# A nanobody against a mycobacterial PepSY domain protein

The target is a PepSY domain-containing protein from Mycobacterium, possibly a single domain of it.

Target sequence: MSLDETLREHFAGVSTAEIIRRINRAPDFGYDDEEYELNRRLTEQSLTWKWVRGDSGHQVVEVFNPQTGQPAAFR

Starting nanobody: QVQLQESGGGLVQPGGSLRLSCAASGFTSSIKTMRWYRQAPGEEREFVAFIWIDVDFINYADSVKGRFTISRDNGKNTLYLQMNSLKPEDTAVYFCVARTYSGTISWGQGTQVTVSS

This is the structural model for those sequences.
Amino acid sequence: MSLDETLREHFAGVSTAEIIRRINRAPDFGYDDEEYELNRRLTEQSLTWKWVRGDSGHQVVEVFNPQTGQPAAFR
Amino acid sequence: QVQLQESGGGLVQPGGSLRLSCAASGFTSSIKTMRWYRQAPGEEREFVAFIWIDVDFINYADSVKGRFTISRDNGKNTLYLQMNSLKPEDTAVYFCVARTYSGTISWGQGTQVTVSS
């Protein structure tokens, strides 16, 4: 079973928004599986993401459409 | 237990290159993923690069994409960060981090990179 298939099954029933919340809550070290699955889900929607710094200086996820360069809604 | 030791930091002029090394010891066969982070004075740690060892999944921060390359030796014992086209904004202490399949996280002590204009 590929890593894609394994993580799709592992995160079945977990929304993309919840995956992002978990990544944003990670203290000093990111979450390996969540970041991989986020990449997989967004790529299927022709979207991507990047780290941006919030007002506190903490890095958080921003989803954007690479064709427009703008933040984007996701499913 | 995994222990990490960074090296290769130093002073370099803008446009220059450095290669950082992160030597792993201990239960290195248990390493699942490795990352490079950096921290400039007065700032929080910033993600730089990620590698999932057994799957060859690699990701970079936008600010370093195209300039930095993460790689490793075949034994998973040394992680590298090749840094090209260095900018003053890249000045930071660079940390290597490993996560094992059991979830244990190990940090190196950091190596200073200074890009002086």

The site spans a target loop (Asp28 to Tyr31), an acidic helix (Asp32, Asp33, Glu35, Tyr36, Asn39) and strands including Trp49, Trp51 and Arg53. Numbering is sequential along each chain, not by an antibody scheme. All structures and outcomes are computed, and none has experimental confirmation. Each mutant carries swaps in the nanobody and is compared with the template, the best design so far.

## The acidic helix and neighboring loop

Problem: Thr33 hydrogen-bonds to target Asp32, Arg35 forms salt bridges with target Asp32 and Glu35, Val55 touches target Leu3, and Phe57 meets target Tyr36 and Asn39. What is the predicted effect of T33I, R35Y, V55S and F57M?

Solution: Strongly negative. No reliable pose emerges, perhaps because the acids lose polar partners.

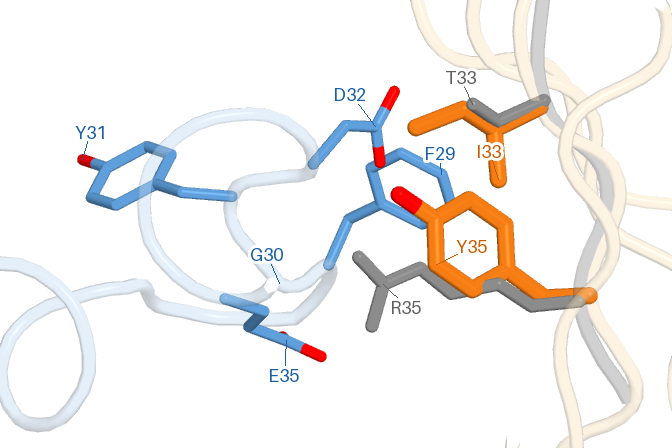
R35Y and T33I on the template's pose near target Asp32 and Glu35, with old side chains gray, new ones orange and target residues blue. Each close-up shows one of several predicted models, with close polar atoms joined by dashes; some don't hold up in repeat predictions, and the text doesn't count them.

Problem: Thr33, Arg35 and Arg99 all engage target Asp32, while Asn59 grazes target Asn39 and Trp49. What would you expect of T33N, R35V, N59Y and R99T?

Solution: Probably much weaker binding, with no settled pose. Removing positive charge opposite an acidic surface is a plausible cause.

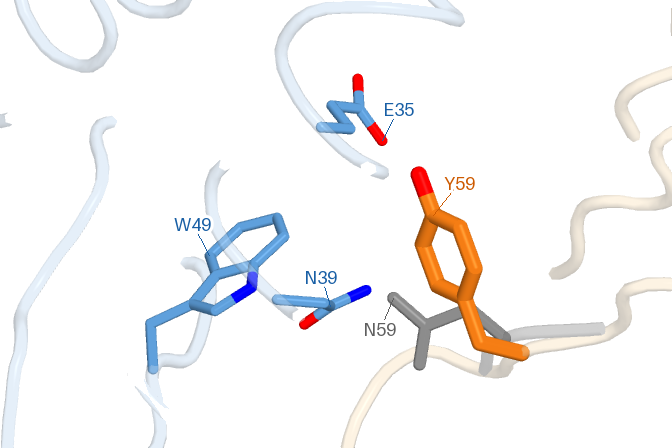
N59Y on the template's pose, near target Glu35, Asn39 and Trp49.

Problem: Arg35 and Arg99 pair with target Asp32, Trp52 packs against target Leu3, Leu7 and the acidic helix, and Val97 touches target Phe29. Would R35Q, W52E, V97I and R99K disrupt binding?

Solution: Yes, severely, the prediction suggests. Placement is uncertain, but Glu52 would trade aromatic packing for likely repulsion.

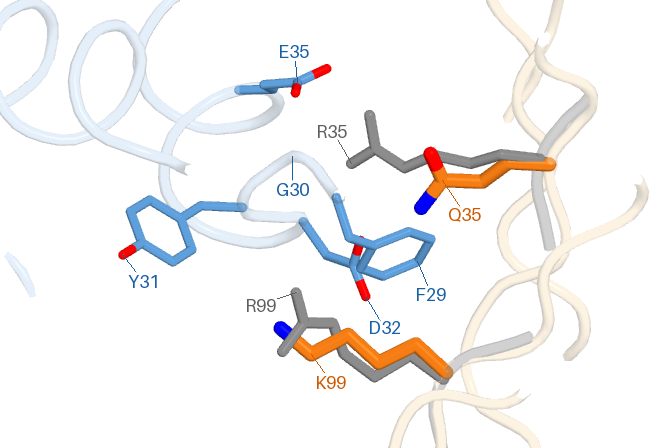
R99K and R35Q on the template's pose, near target Phe29 and Asp32.

Problem: Phe57 rests on target Tyr36 and Asn39, and Arg99 contacts target Phe29, Gly30 and Asp32. Do F57N and R99Y strengthen or weaken the complex?

Solution: They are predicted to weaken it greatly, leaving no dependable pose. Losing either the ring at 57 or the charge at 99 could be responsible.

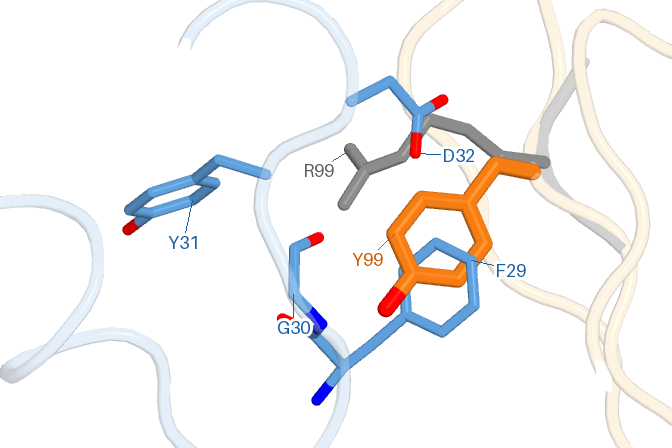
R99Y on the template's pose, near target Phe29, Gly30 and Asp32.

Problem: Thr33, Phe50 and Trp52 all pack around target Asp32. What is the modelled effect of T33Y, F50N and W52D?

Solution: Sharply negative, without a trustworthy pose. Tyr33 may crowd the helix, and Asp52 again brings an acid toward acids.

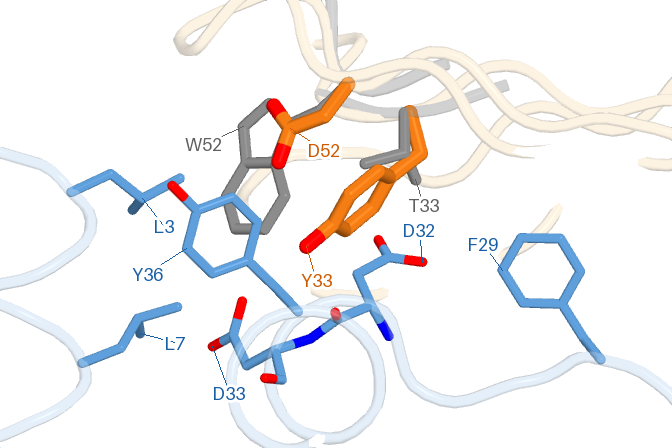
W52D and T33Y on the template's pose, near target Asp32, Asp33 and Tyr36.

## Along the helix toward Trp49

Problem: Ile53 has no steady contact, Phe57 meets target Tyr36 and Asn39, Asn59 brushes target Asn39 and Trp49, and Val97 touches target Phe29. What would you expect of I53V, F57Y, N59R and V97T?

Solution: Probably stronger binding, and this mutant becomes the template. Arg59 hydrogen-bonds to target Asn39 and the Trp49 backbone, and packs on Trp49. Tyr57 preserves the ring's contacts, Val53 and Thr97 make no steady ones, and Arg99 stops packing on target Phe29. Arginine's reach may explain the gain, though no swap is isolated.

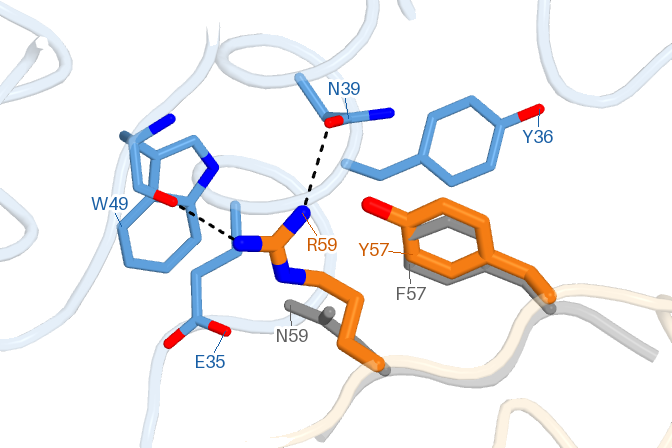
F57Y and N59R near target Tyr36, Asn39 and Trp49.

Problem: Phe50 now only skims target Asp32, and Asp56 lacks steady contact. Would F50H and D56P disrupt binding?

Solution: No, predicted binding improves, and both swaps join the template. His50 hydrogen-bonds to target Asp32, so a polar ring may suit this spot. Pro56 makes no steady contact. Arg35 and Tyr37 gain hydrogen bonds to the target's Phe29 backbone, while Tyr37 loses its bond to target Asp28 and Asp62 its packing on target Lys50.

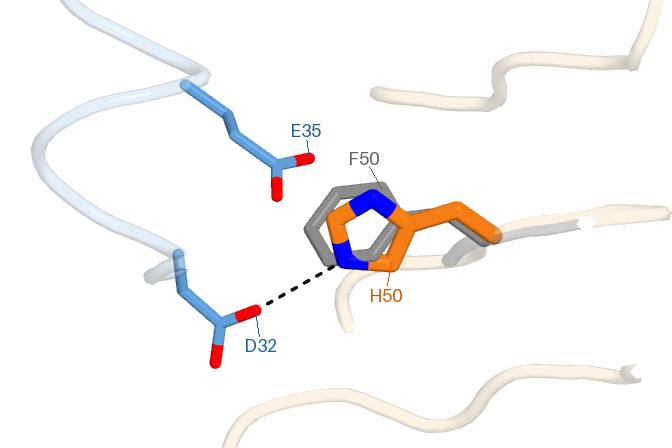
F50H near target Asp32 and Glu35.

Problem: Arg35 pairs with target Asp32 and Glu35, Tyr57 lies on target Tyr36, and Arg59 holds target Asn39 and Trp49. Do R35L, Y57P and R59K strengthen or weaken the complex?

Solution: They weaken it markedly in the prediction, and no clear pose remains. Leucine cannot form salt bridges, and proline may distort CDR2.

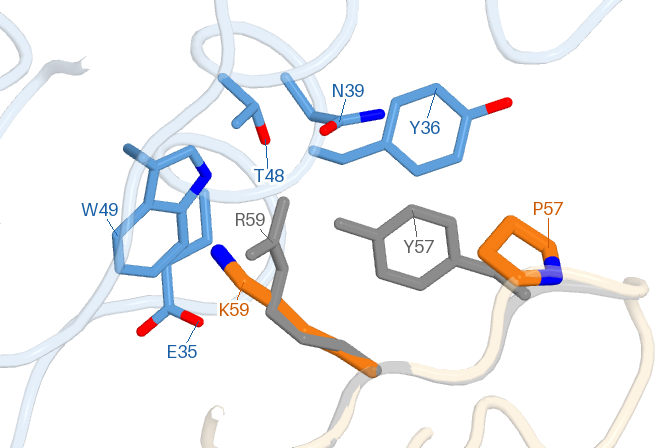
R59K and Y57P on the template's pose, near target Tyr36, Asn39 and Trp49.

## The loop's edge and the CDR2 contacts

Problem: Met34 and Thr97 have no steady target contact, and Ile105 packs on target Asp28. What is the predicted effect of M34E, T97E and I105V?

Solution: Positive, making this the new template. The new side chains do not explain why: Glu34 and Val105 lack steady contacts, and Glu97 sits near the like-charged target Asp28. Elsewhere, Phe47 gains packing on target Phe29, and Arg99 bonds to that residue's backbone as Tyr37 stops doing so. Salt bridges from Arg99 to target Asp32 and Glu43 to target Arg53 disappear.

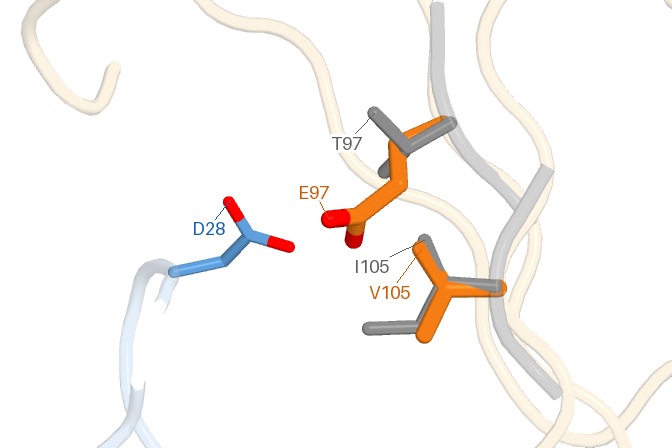
I105V and T97E near target Asp28.

Problem: His50 bonds to target Asp32, Tyr57 meets target Tyr36 and Asn39, Arg59 holds target Asn39 and Trp49, and Thr104 has no steady contact. What would you expect of H50F, Y57F, R59N and T104V?

Solution: Probably far weaker binding. Phe50 and Phe57 pack on target Glu35, Asn59 only grazes target Trp49 and Trp51, and Val104 makes no steady contact. The hydrogen bonds lost at 50 and 59 likely matter.

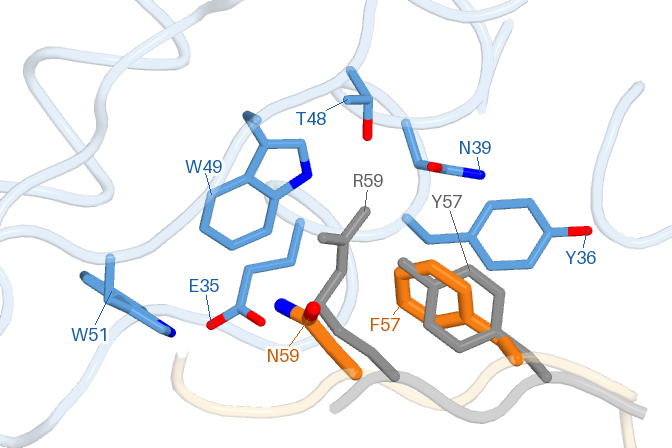
Y57F and R59N near target Glu35, Tyr36, Asn39 and Trp49.

Problem: Lys32 pairs with target Asp33, Arg59 holds target Asn39 and Trp49, and Arg99 bonds to the target backbone at Phe29 and Gly30. Would K32A, R59H and R99I disrupt binding?

Solution: Yes, heavily, in the model, which finds no convincing pose. Each swap removes positive charge, plausibly costly against this acidic site.

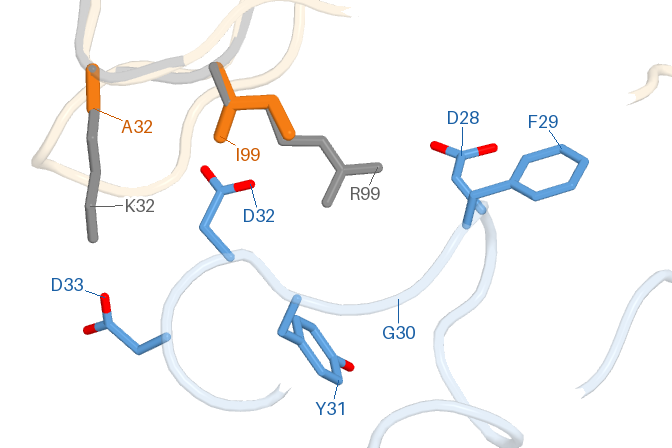
R99I and K32A on the template's pose, near target Phe29, Gly30 and Asp33.

Problem: Trp52 covers target Leu3, Asp32 and Tyr36, and Arg59 engages target Asn39 and Trp49. Do W52F and R59N strengthen or weaken the complex?

Solution: They are predicted to weaken it substantially. Phe52 misses target Leu3, and Asn59 bonds to target Glu35 instead of Asn39 and Trp49. His50 also gains a bond to Glu35. Both replacements may simply lack reach.

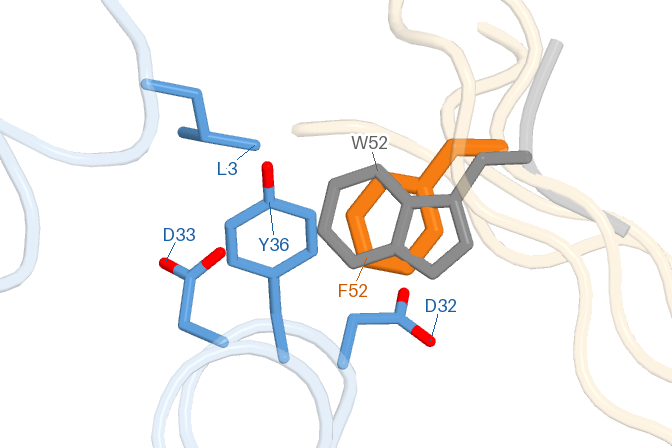
W52F near target Leu3, Asp32 and Tyr36.

## Around Phe29, Asp32 and Tyr36

Problem: Arg35 pairs with target Asp32 and Glu35, and both it and Arg99 bond to the target loop's backbone. What is the computed effect of R35K and R99Q?

Solution: Strongly negative. Lys35 keeps the salt bridges but loses the backbone bond, Gln99 hardly reaches the loop, and Tyr37, Arg45 and Phe47 stop packing on target Phe29. Arginine's branched hydrogen-bonding tip may hold this loop in place.

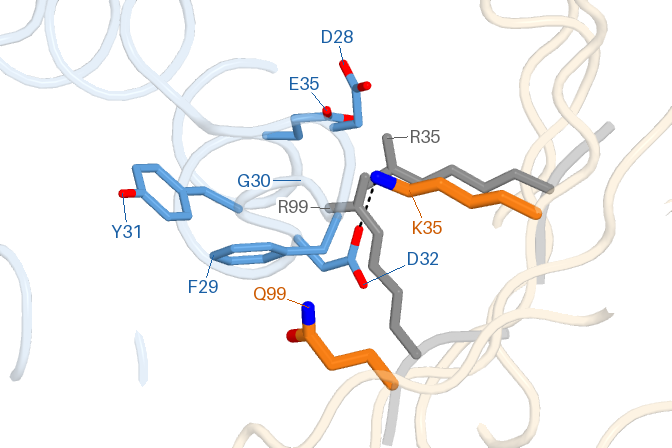
R35K and R99Q near target Phe29, Gly30, Asp32 and Glu35.

Problem: His50, Trp52 and Tyr57 line the target helix from Asp32 to Asn39, and Arg59 reaches target Trp49. What would you expect of H50F, W52F, Y57M and R59N?

Solution: Probably much weaker binding, with no reliable pose. Reduced ring surface and hydrogen bonding could both contribute.

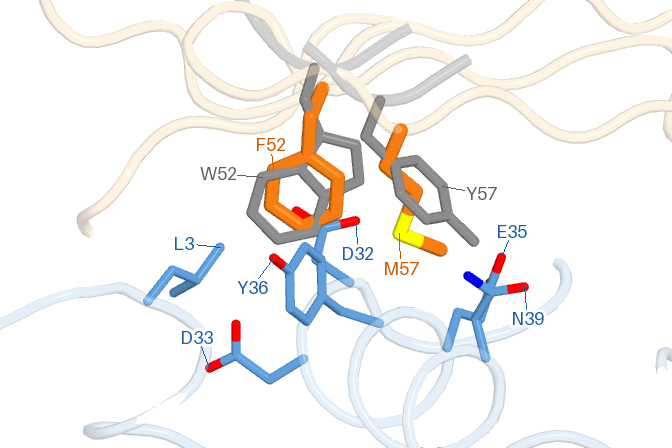
W52F and Y57M near target Leu3, Tyr36 and Asn39.

Problem: Lys32 pairs with target Asp33, Thr33 and Arg35 engage target Asp32, and Val105 has no steady contact. Would K32Q, T33R, R35K and V105T disrupt binding?

Solution: Yes, severe disruption is predicted, and placement is uncertain. Net charge is unchanged, suggesting that the position and shape of charged groups matter.

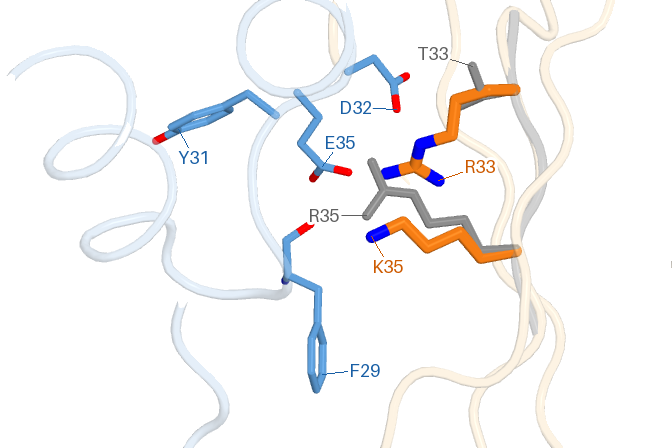
R35K and T33R on the template's pose, near target Asp32 and Glu35.

Problem: Lys32 pairs with target Asp33, Arg35 with target Asp32 and Glu35, and Val105 lacks steady contact. Do K32S, R35G and V105L strengthen or weaken the complex?

Solution: They greatly weaken the modelled complex, leaving no settled pose. CDR1 loses its partners for the helix's acids, a likely cause.

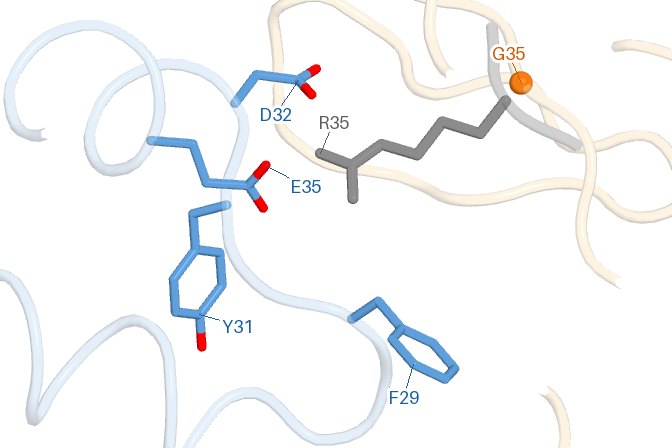
R35G on the template's pose, near target Phe29, Asp32 and Glu35.

Problem: Tyr57 packs on target Tyr36 and Asn39, and Arg59 bonds to target Asn39 and Trp49. What is the predicted effect of Y57L and R59W?

Solution: Sharply negative, with no dependable pose. Leucine lacks a flat ring, and tryptophan probably cannot reproduce arginine's hydrogen bonds.

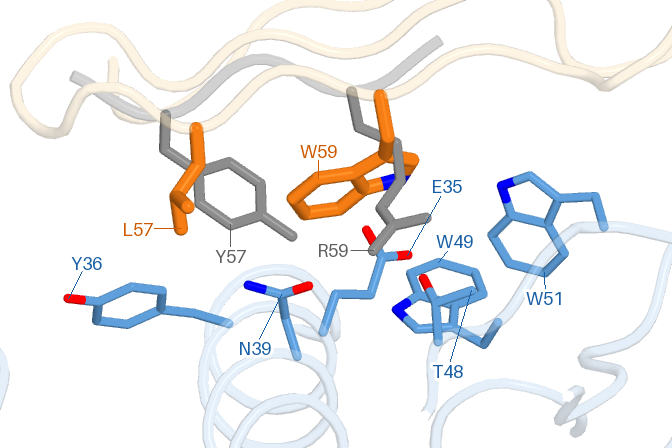
R59W and Y57L near target Tyr36, Asn39 and Trp49.

## What the target wants

The best design carries F50H, I53V, D56P, F57Y, N59R, M34E, I105V and Glu97 (through V97T, then T97E). Its modelled interface is confident, and its predicted binding is far better than the starting design's.

Final sequence: QVQLQESGGGLVQPGGSLRLSCAASGFTSSIKTERWYRQAPGEEREFVAHIWVDVPYIRYADSVKGRFTISRDNGKNTLYLQMNSLKPEDTAVYFCEARTYSGTVSWGQGTQVTVSS

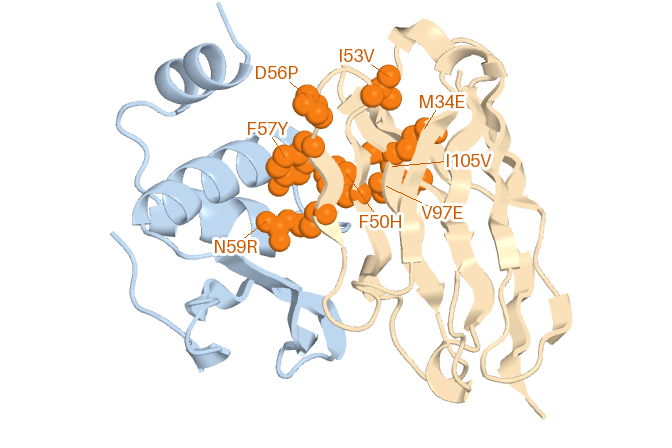
The final complex, with target pale blue, nanobody pale orange and side chains that differ from the start as orange spheres.

The predictions favor basic and polar groups facing the target's acidic helix: Lys32 for its Asp33, Arg35 for its Asp32 and Glu35, and small Thr33 and polar His50 for its Asp32. Arginines at 35 and 99 bond to the target loop's backbone, and Arg59 reaches target Asn39 and Trp49. Packing comes from a large ring at 52, an aromatic at 57, and framework Tyr37, Arg45 and Phe47 around target Phe29.

They disfavor replacing those arginines, even with lysine, shrinking or acidifying Trp52, enlarging Thr33, or losing the ring at 57. Because swaps always come in groups, each single-position preference remains an inference.